Binder substitutions against a DUF6129 domain

The target is a DUF6129 domain-containing protein from Aquaspirillaceae.

Target sequence: MIAADMLDTIADAVAHTPDAASLRSRFPDLHVTECSEDDMPVRANPVRETAGHLIYLVTGASGHCLSLTHETDLATGIVVACRSTDD

Starting minibinder: SLYFVTLIRFLDPNQKEAEFMNFYAKSPKEIKEIAEKNGIEVDFKKLKSKVNKHDFKKKSKGRPLRVKFYDKKGRRVATARIELVSPNQN

All structures and binding effects here are predicted by computer; none comes from a laboratory measurement.

Q: If the binder carried K16E and R66H, would it be predicted to lose grip on the target?

A: No, its predicted grip stays about the same. Loop residue 16 still rests on target R43, and as glutamate it adds a salt bridge. On strand 3, H66 trades arginine's salt bridges with target D38 and D39 for a hydrogen bond and packing with D39. The effects may offset each other. The starting design remains the reference, the best so far, on which each trial builds.

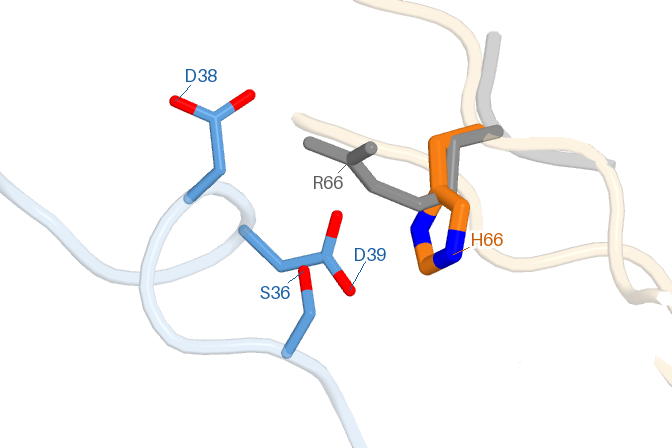
R66H beside target S36, D38 and D39, with the old side chain gray, the new one orange and target residues blue. Only one of the repeated predictions is pictured each time, with dashes for its possible hydrogen bonds; some don't hold up in repeat predictions, and the text doesn't count them.

Q: Is predicted complex formation favoured or disfavoured by Q15T with R81E?

A: Strongly disfavoured, and no reliable pose emerges. In the reference, the Q15 backbone hydrogen-bonds to target V42 and R43, while R81 on strand 4 forms a salt bridge with target E34. Glutamate there would plausibly repel E34, but this trial cannot separate the substitutions.

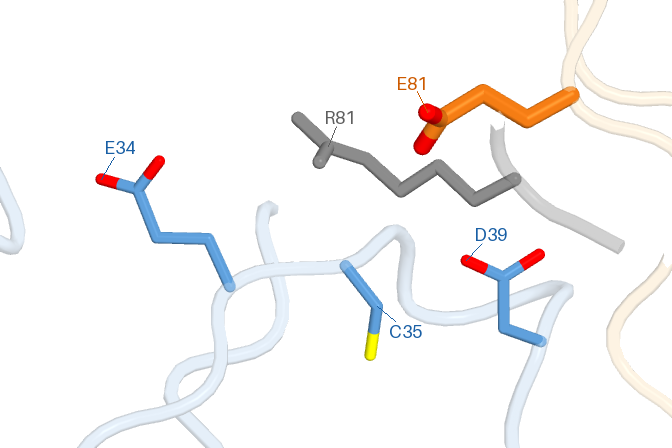
R81E with target E34, C35 and D39.

Q: Could you tell me whether F56Y is likely to hurt the interaction?

A: No, it is predicted to help, and it becomes the reference. Neither ring at this helix 2 position touches the target steadily, so the effect is presumably indirect. Elsewhere, binder K68 gains a salt bridge to target D38 and binder R76 to D38 and D39, while binder F10 loses its packing.

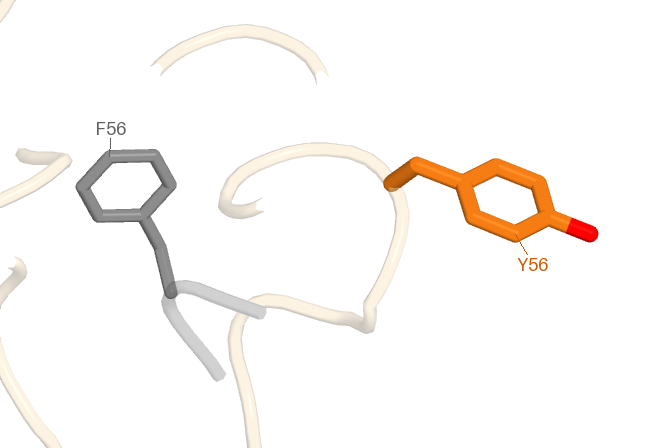
F56Y, with the old binder laid onto the new pose and no target residue near enough to draw.

Q: Is it correct to say that R76K outperforms the reference in predicted binding?

A: Incorrect; it underperforms. Lysine keeps this loop's hydrogen bond to the target D38 backbone but loses the salt bridges to D38 and D39. Binder R66 and K68 also let go of D38. Arginine's broad guanidinium group probably engages this acidic patch better than a single amine can.

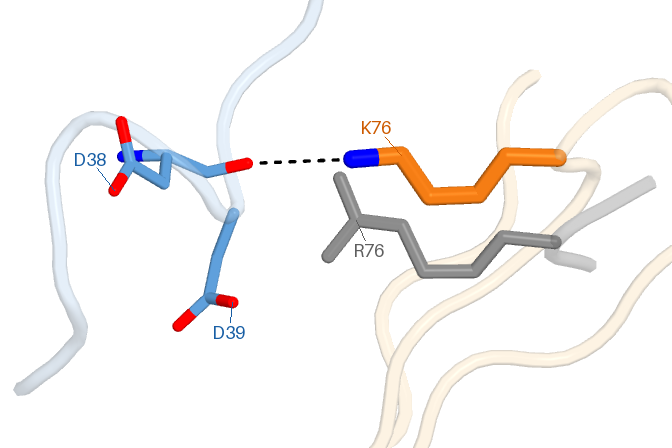
R76K with target D38 and D39.

Q: Would R66H on its own loosen the modelled grip?

A: No, the modelled grip tightens, and R66H joins F56Y in the reference. Histidine again replaces salt bridges with a hydrogen bond and packing on target D39. Binder R76 loses its salt bridges too, but binder I8 now packs on target C35, and F10 returns to target M40 and P41. The shorter side chain may let strand 1 settle closer, making fit matter more than charge pairing.

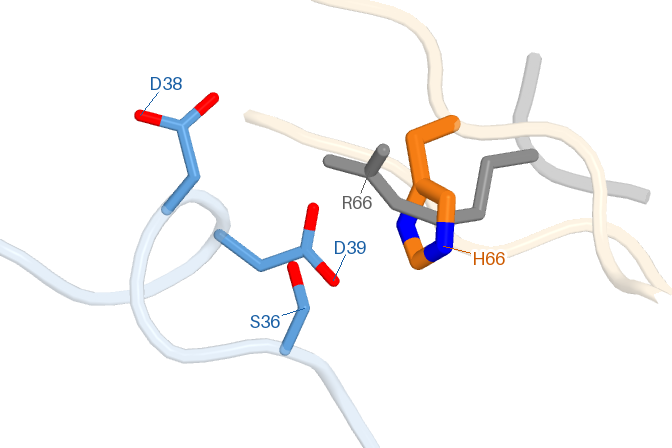
R66H with target S36, D38 and D39.

Q: Does E19K favour or disfavour the predicted complex?

A: It strongly disfavours it. E19, on strand 2, only grazes target C65, L66 and S67. Lysine gains a hydrogen bond to S67, but binder F10 loses target M40, Q15 loses contacts with target P41 and R43, and binder K16 ends up near the like charge of R43. The new bond seems to come at the cost of the surrounding fit.

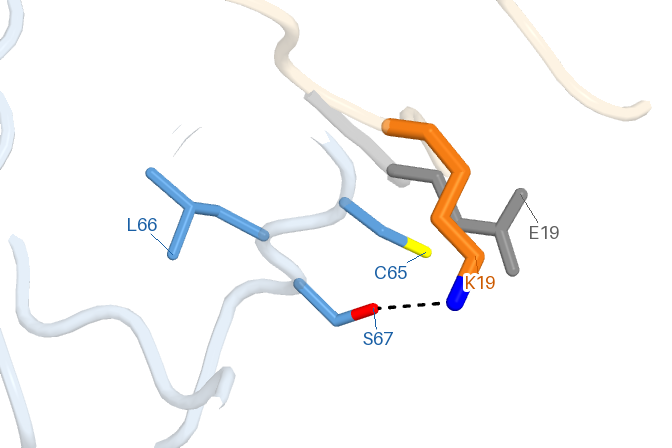
E19K with target C65, L66 and S67.

Q: Are Y24E and H66R together likely to hurt the interaction?

A: Yes, they are predicted to hurt it badly. Position 24, on strand 2, makes no lasting target contact with either side chain. R66 regains a salt bridge to target D39, but binder T79 loses its hydrogen bond to the D39 backbone, and I8 and F20 lose some packing. This fits the preference for H66, though Y24E may contribute.

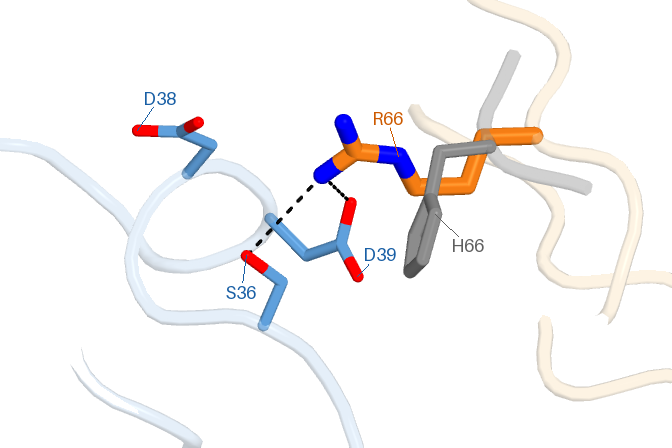
H66R with target S36, D38 and D39.

Q: Does the variant with T6D and H66F outperform the reference in predicted binding?

A: No, it falls far short and yields no trustworthy pose. T6, on strand 1, lies at the edge of target T33 and E34, where aspartate could be repelled by E34. Phenylalanine cannot make histidine's hydrogen bond to target D39. Either change could be responsible.

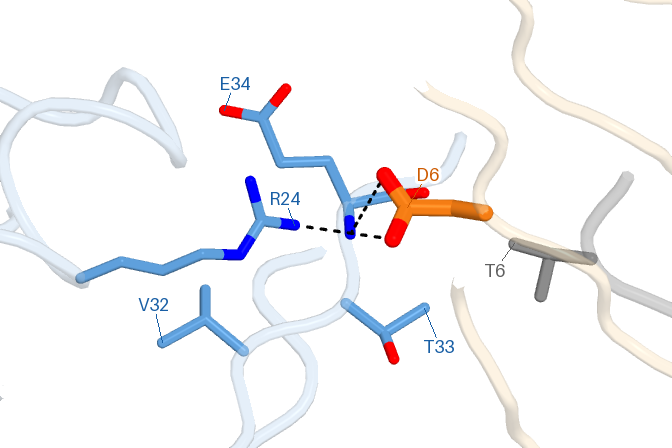
T6D with target R24, V32, T33 and E34.

Q: If the F20W variant were made, would it be expected to lose grip?

A: Yes, its predicted grip loosens greatly, and its placement becomes uncertain. F20, on strand 2, nestles among target M40, V58, L66, L68 and V79 while its backbone pairs with L66. That hydrophobic pocket probably has no room for tryptophan's larger ring system.

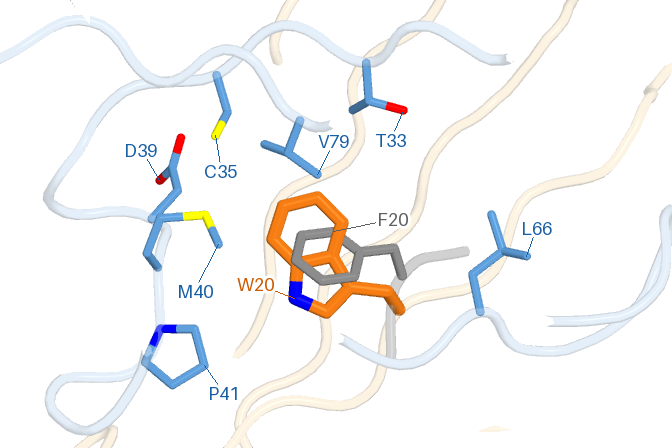
F20W with target residues including M40, L66 and V79.

Q: Is predicted complex formation favoured or disfavoured by K16V?

A: Strongly disfavoured. Lysine lies against target R43, whereas valine merely brushes it and its neighbours. Glutamate kept that packing in the first trial, so a long, flexible side chain seems to matter more in this loop than positive charge.

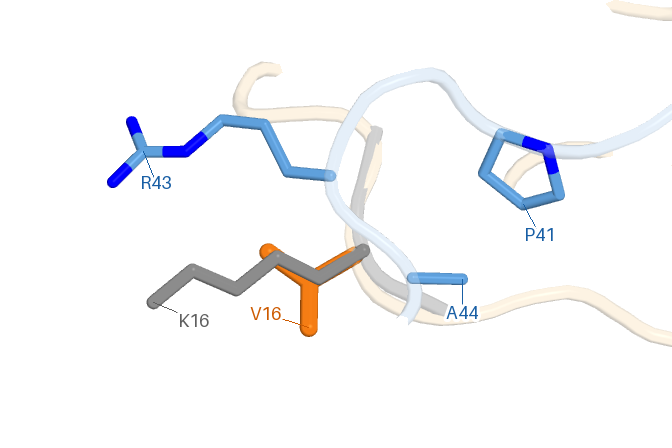
K16V with target P41, R43 and A44.

Q: Could you say whether Q15N is likely to hurt the interaction?

A: Yes, it is predicted to hurt. Asparagine keeps the packing on target P41 and the backbone hydrogen bond to target R43, but the backbone bond to target V42 disappears, as does binder T79's bond to target D39. Shortening the side chain may shift how the loop sits.

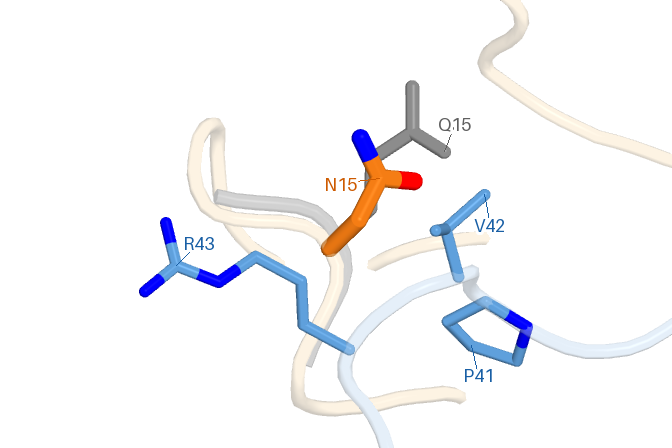
Q15N with target P41, V42 and R43.

Q: Is it correct that A18P beats the reference in predicted binding?

A: Incorrect; it does worse. A18, on strand 2, packs on target P41 and hydrogen-bonds backbone to backbone with target L68. Proline packs on both, but the hydrogen bond is lost, and binder F10 leaves target M40 and P41. Lacking an amide hydrogen, proline probably disrupts the strand pairing.

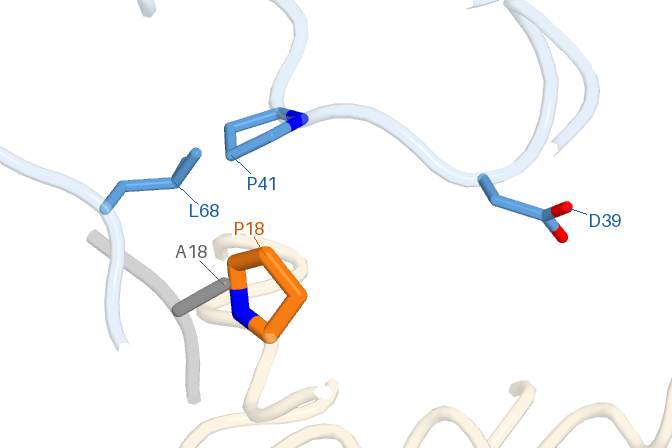
A18P with target D39, P41 and L68.

Q: Would G62E with H66R loosen the modelled grip?

A: Yes, the modelled grip loosens sharply. Loop position 62 has no persistent target contact before or after. R66 again forms a salt bridge with target D39, while binder R76 and T79 lose their hydrogen bonds to the backbone of target M40 and D39, respectively. Arginine may unsettle its neighbours, but replacing a flexible glycine could also be costly.

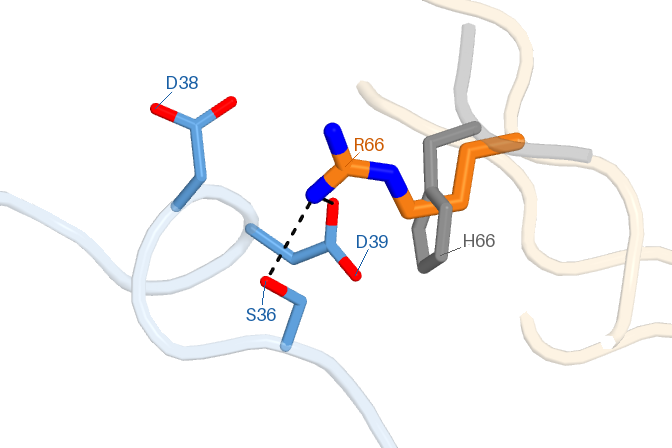
H66R with target S36, D38 and D39.

Q: Does T79I favour or disfavour the predicted complex?

A: It strongly disfavours it. Isoleucine still packs on target D39 from strand 4, but has no hydroxyl to bond with the D39 backbone. Binder I8, F10 and F20 all lose some packing as well, suggesting that threonine's bond helps position the whole sheet.

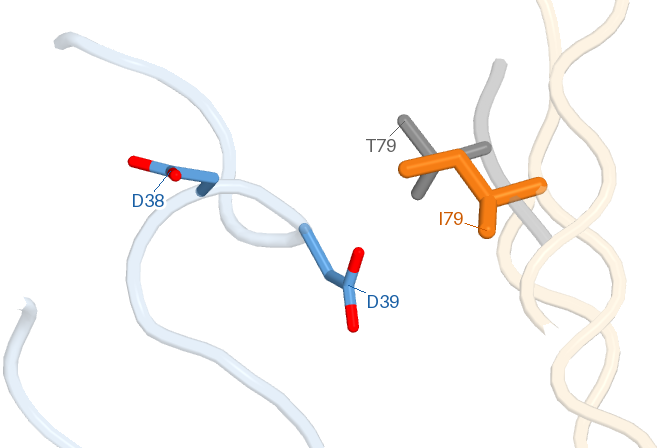
T79I with target D38 and D39.

Q: Is K68I likely to hurt the interaction?

A: Yes, it is predicted to hurt severely. The contacts do not explain this, since neither side chain at this strand 3 position holds on to the target. Lysine reached target D38 in an earlier reference, so its charge may help from a distance.

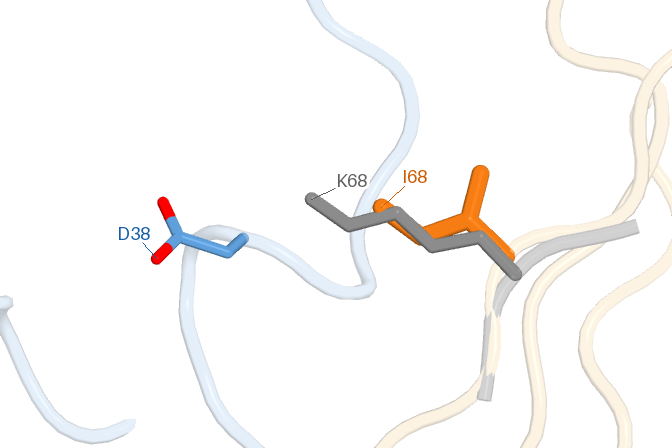
K68I with target D38.

Q: Does F10R outperform the reference in predicted binding?

A: No, it underperforms by a wide margin. Arginine exchanges the ring's packing on target M40 and P41 for hydrogen bonds to the backbone of target D38 and M40, and binder Q15 and H66 lose packing too. Polar bonds appear to be a poor substitute for covering this nonpolar surface.

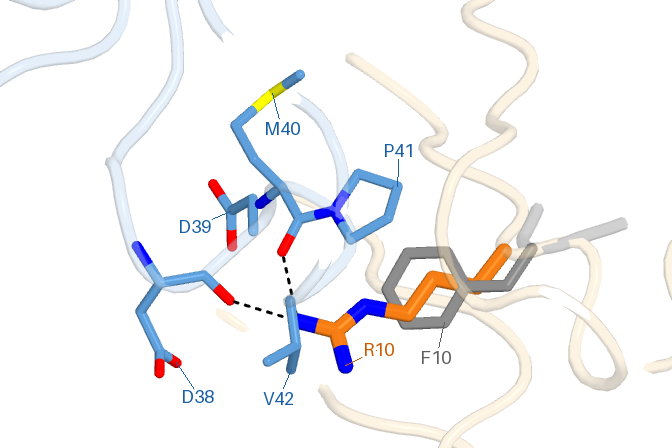
F10R with target D38, M40 and P41.

Q: If the F10A variant were made, would it be expected to lose grip?

A: Yes, its predicted grip is much looser. Alanine makes no stable target contact, and binder Q15 and H66 again lose contacts. Taken with F10R, this suggests that the position needs both bulk and hydrophobicity.

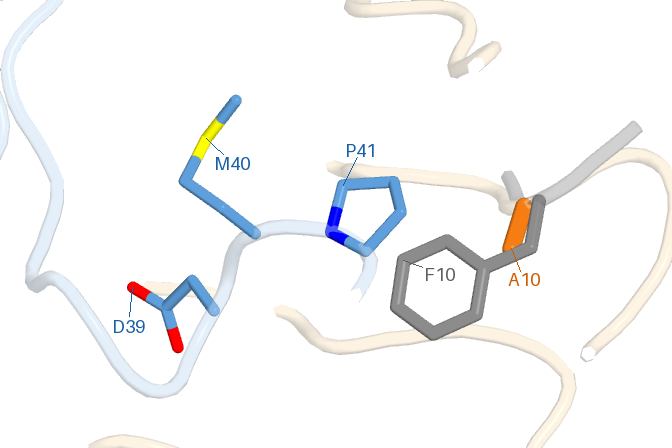
F10A with target D39, M40 and P41.

Q: Is predicted complex formation favoured or disfavoured by N14D with N22Y?

A: Favoured, and both enter the reference. On strand 2, N22 offered a hydrogen bond to target T33. Tyrosine also bonds to T33, and adds packing on target H31, T33, H64 and L66 and a backbone hydrogen bond with H64. Loop residue 14 only skims target R43 either way, although aspartate complements its charge. The contacts point to tyrosine, but neither substitution is tried alone.

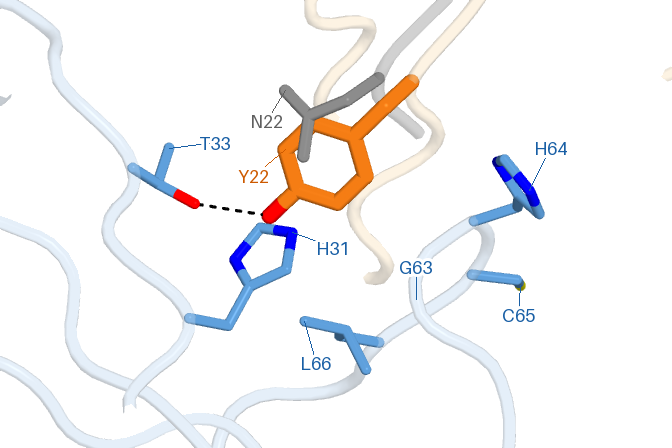
N22Y with target H31, T33, H64 and L66.

The best design overall carries N14D, N22Y, F56Y and R66H. It is predicted to bind far better than the start, with a confidently modelled interface.

Final sequence: SLYFVTLIRFLDPDQKEAEFMYFYAKSPKEIKEIAEKNGIEVDFKKLKSKVNKHDYKKKSKGRPLHVKFYDKKGRRVATARIELVSPNQN

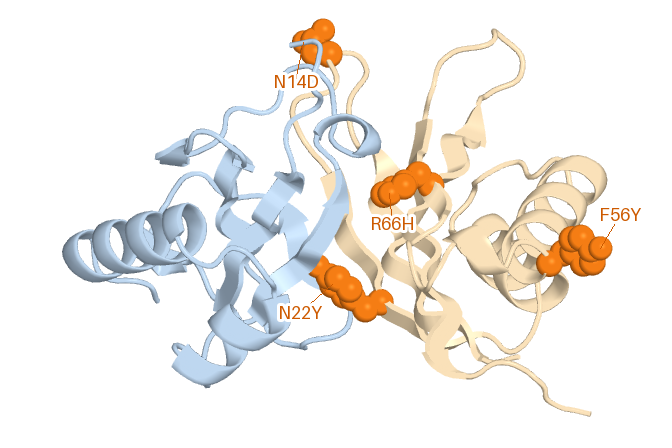
The final complex, with the target pale blue, the binder pale orange and side chains that differ from the start as orange spheres.

The predictions favour a binder whose strand 2 pairs with the target backbone at H64, L66 and L68. On the binder, that means alanine rather than proline at 18, phenylalanine at 20 for the hydrophobic pocket, and probably tyrosine at 22. They also favour F10 over target M40 and P41, and glutamine at 15 with a long side chain at 16 beside target R43.

Around target D38 and D39, they favour well-placed hydrogen bonds from binder H66, R76 and T79 over simply adding salt bridges, and binder R81 appears suited to target E34. Binder Y56, E19 and K68 are worth keeping despite little direct contact. The predictions argue against enlarging F20, making position 10 small or charged, replacing T79 or K68 with a hydrophobic residue and, less certainly, placing acidic side chains near target E34.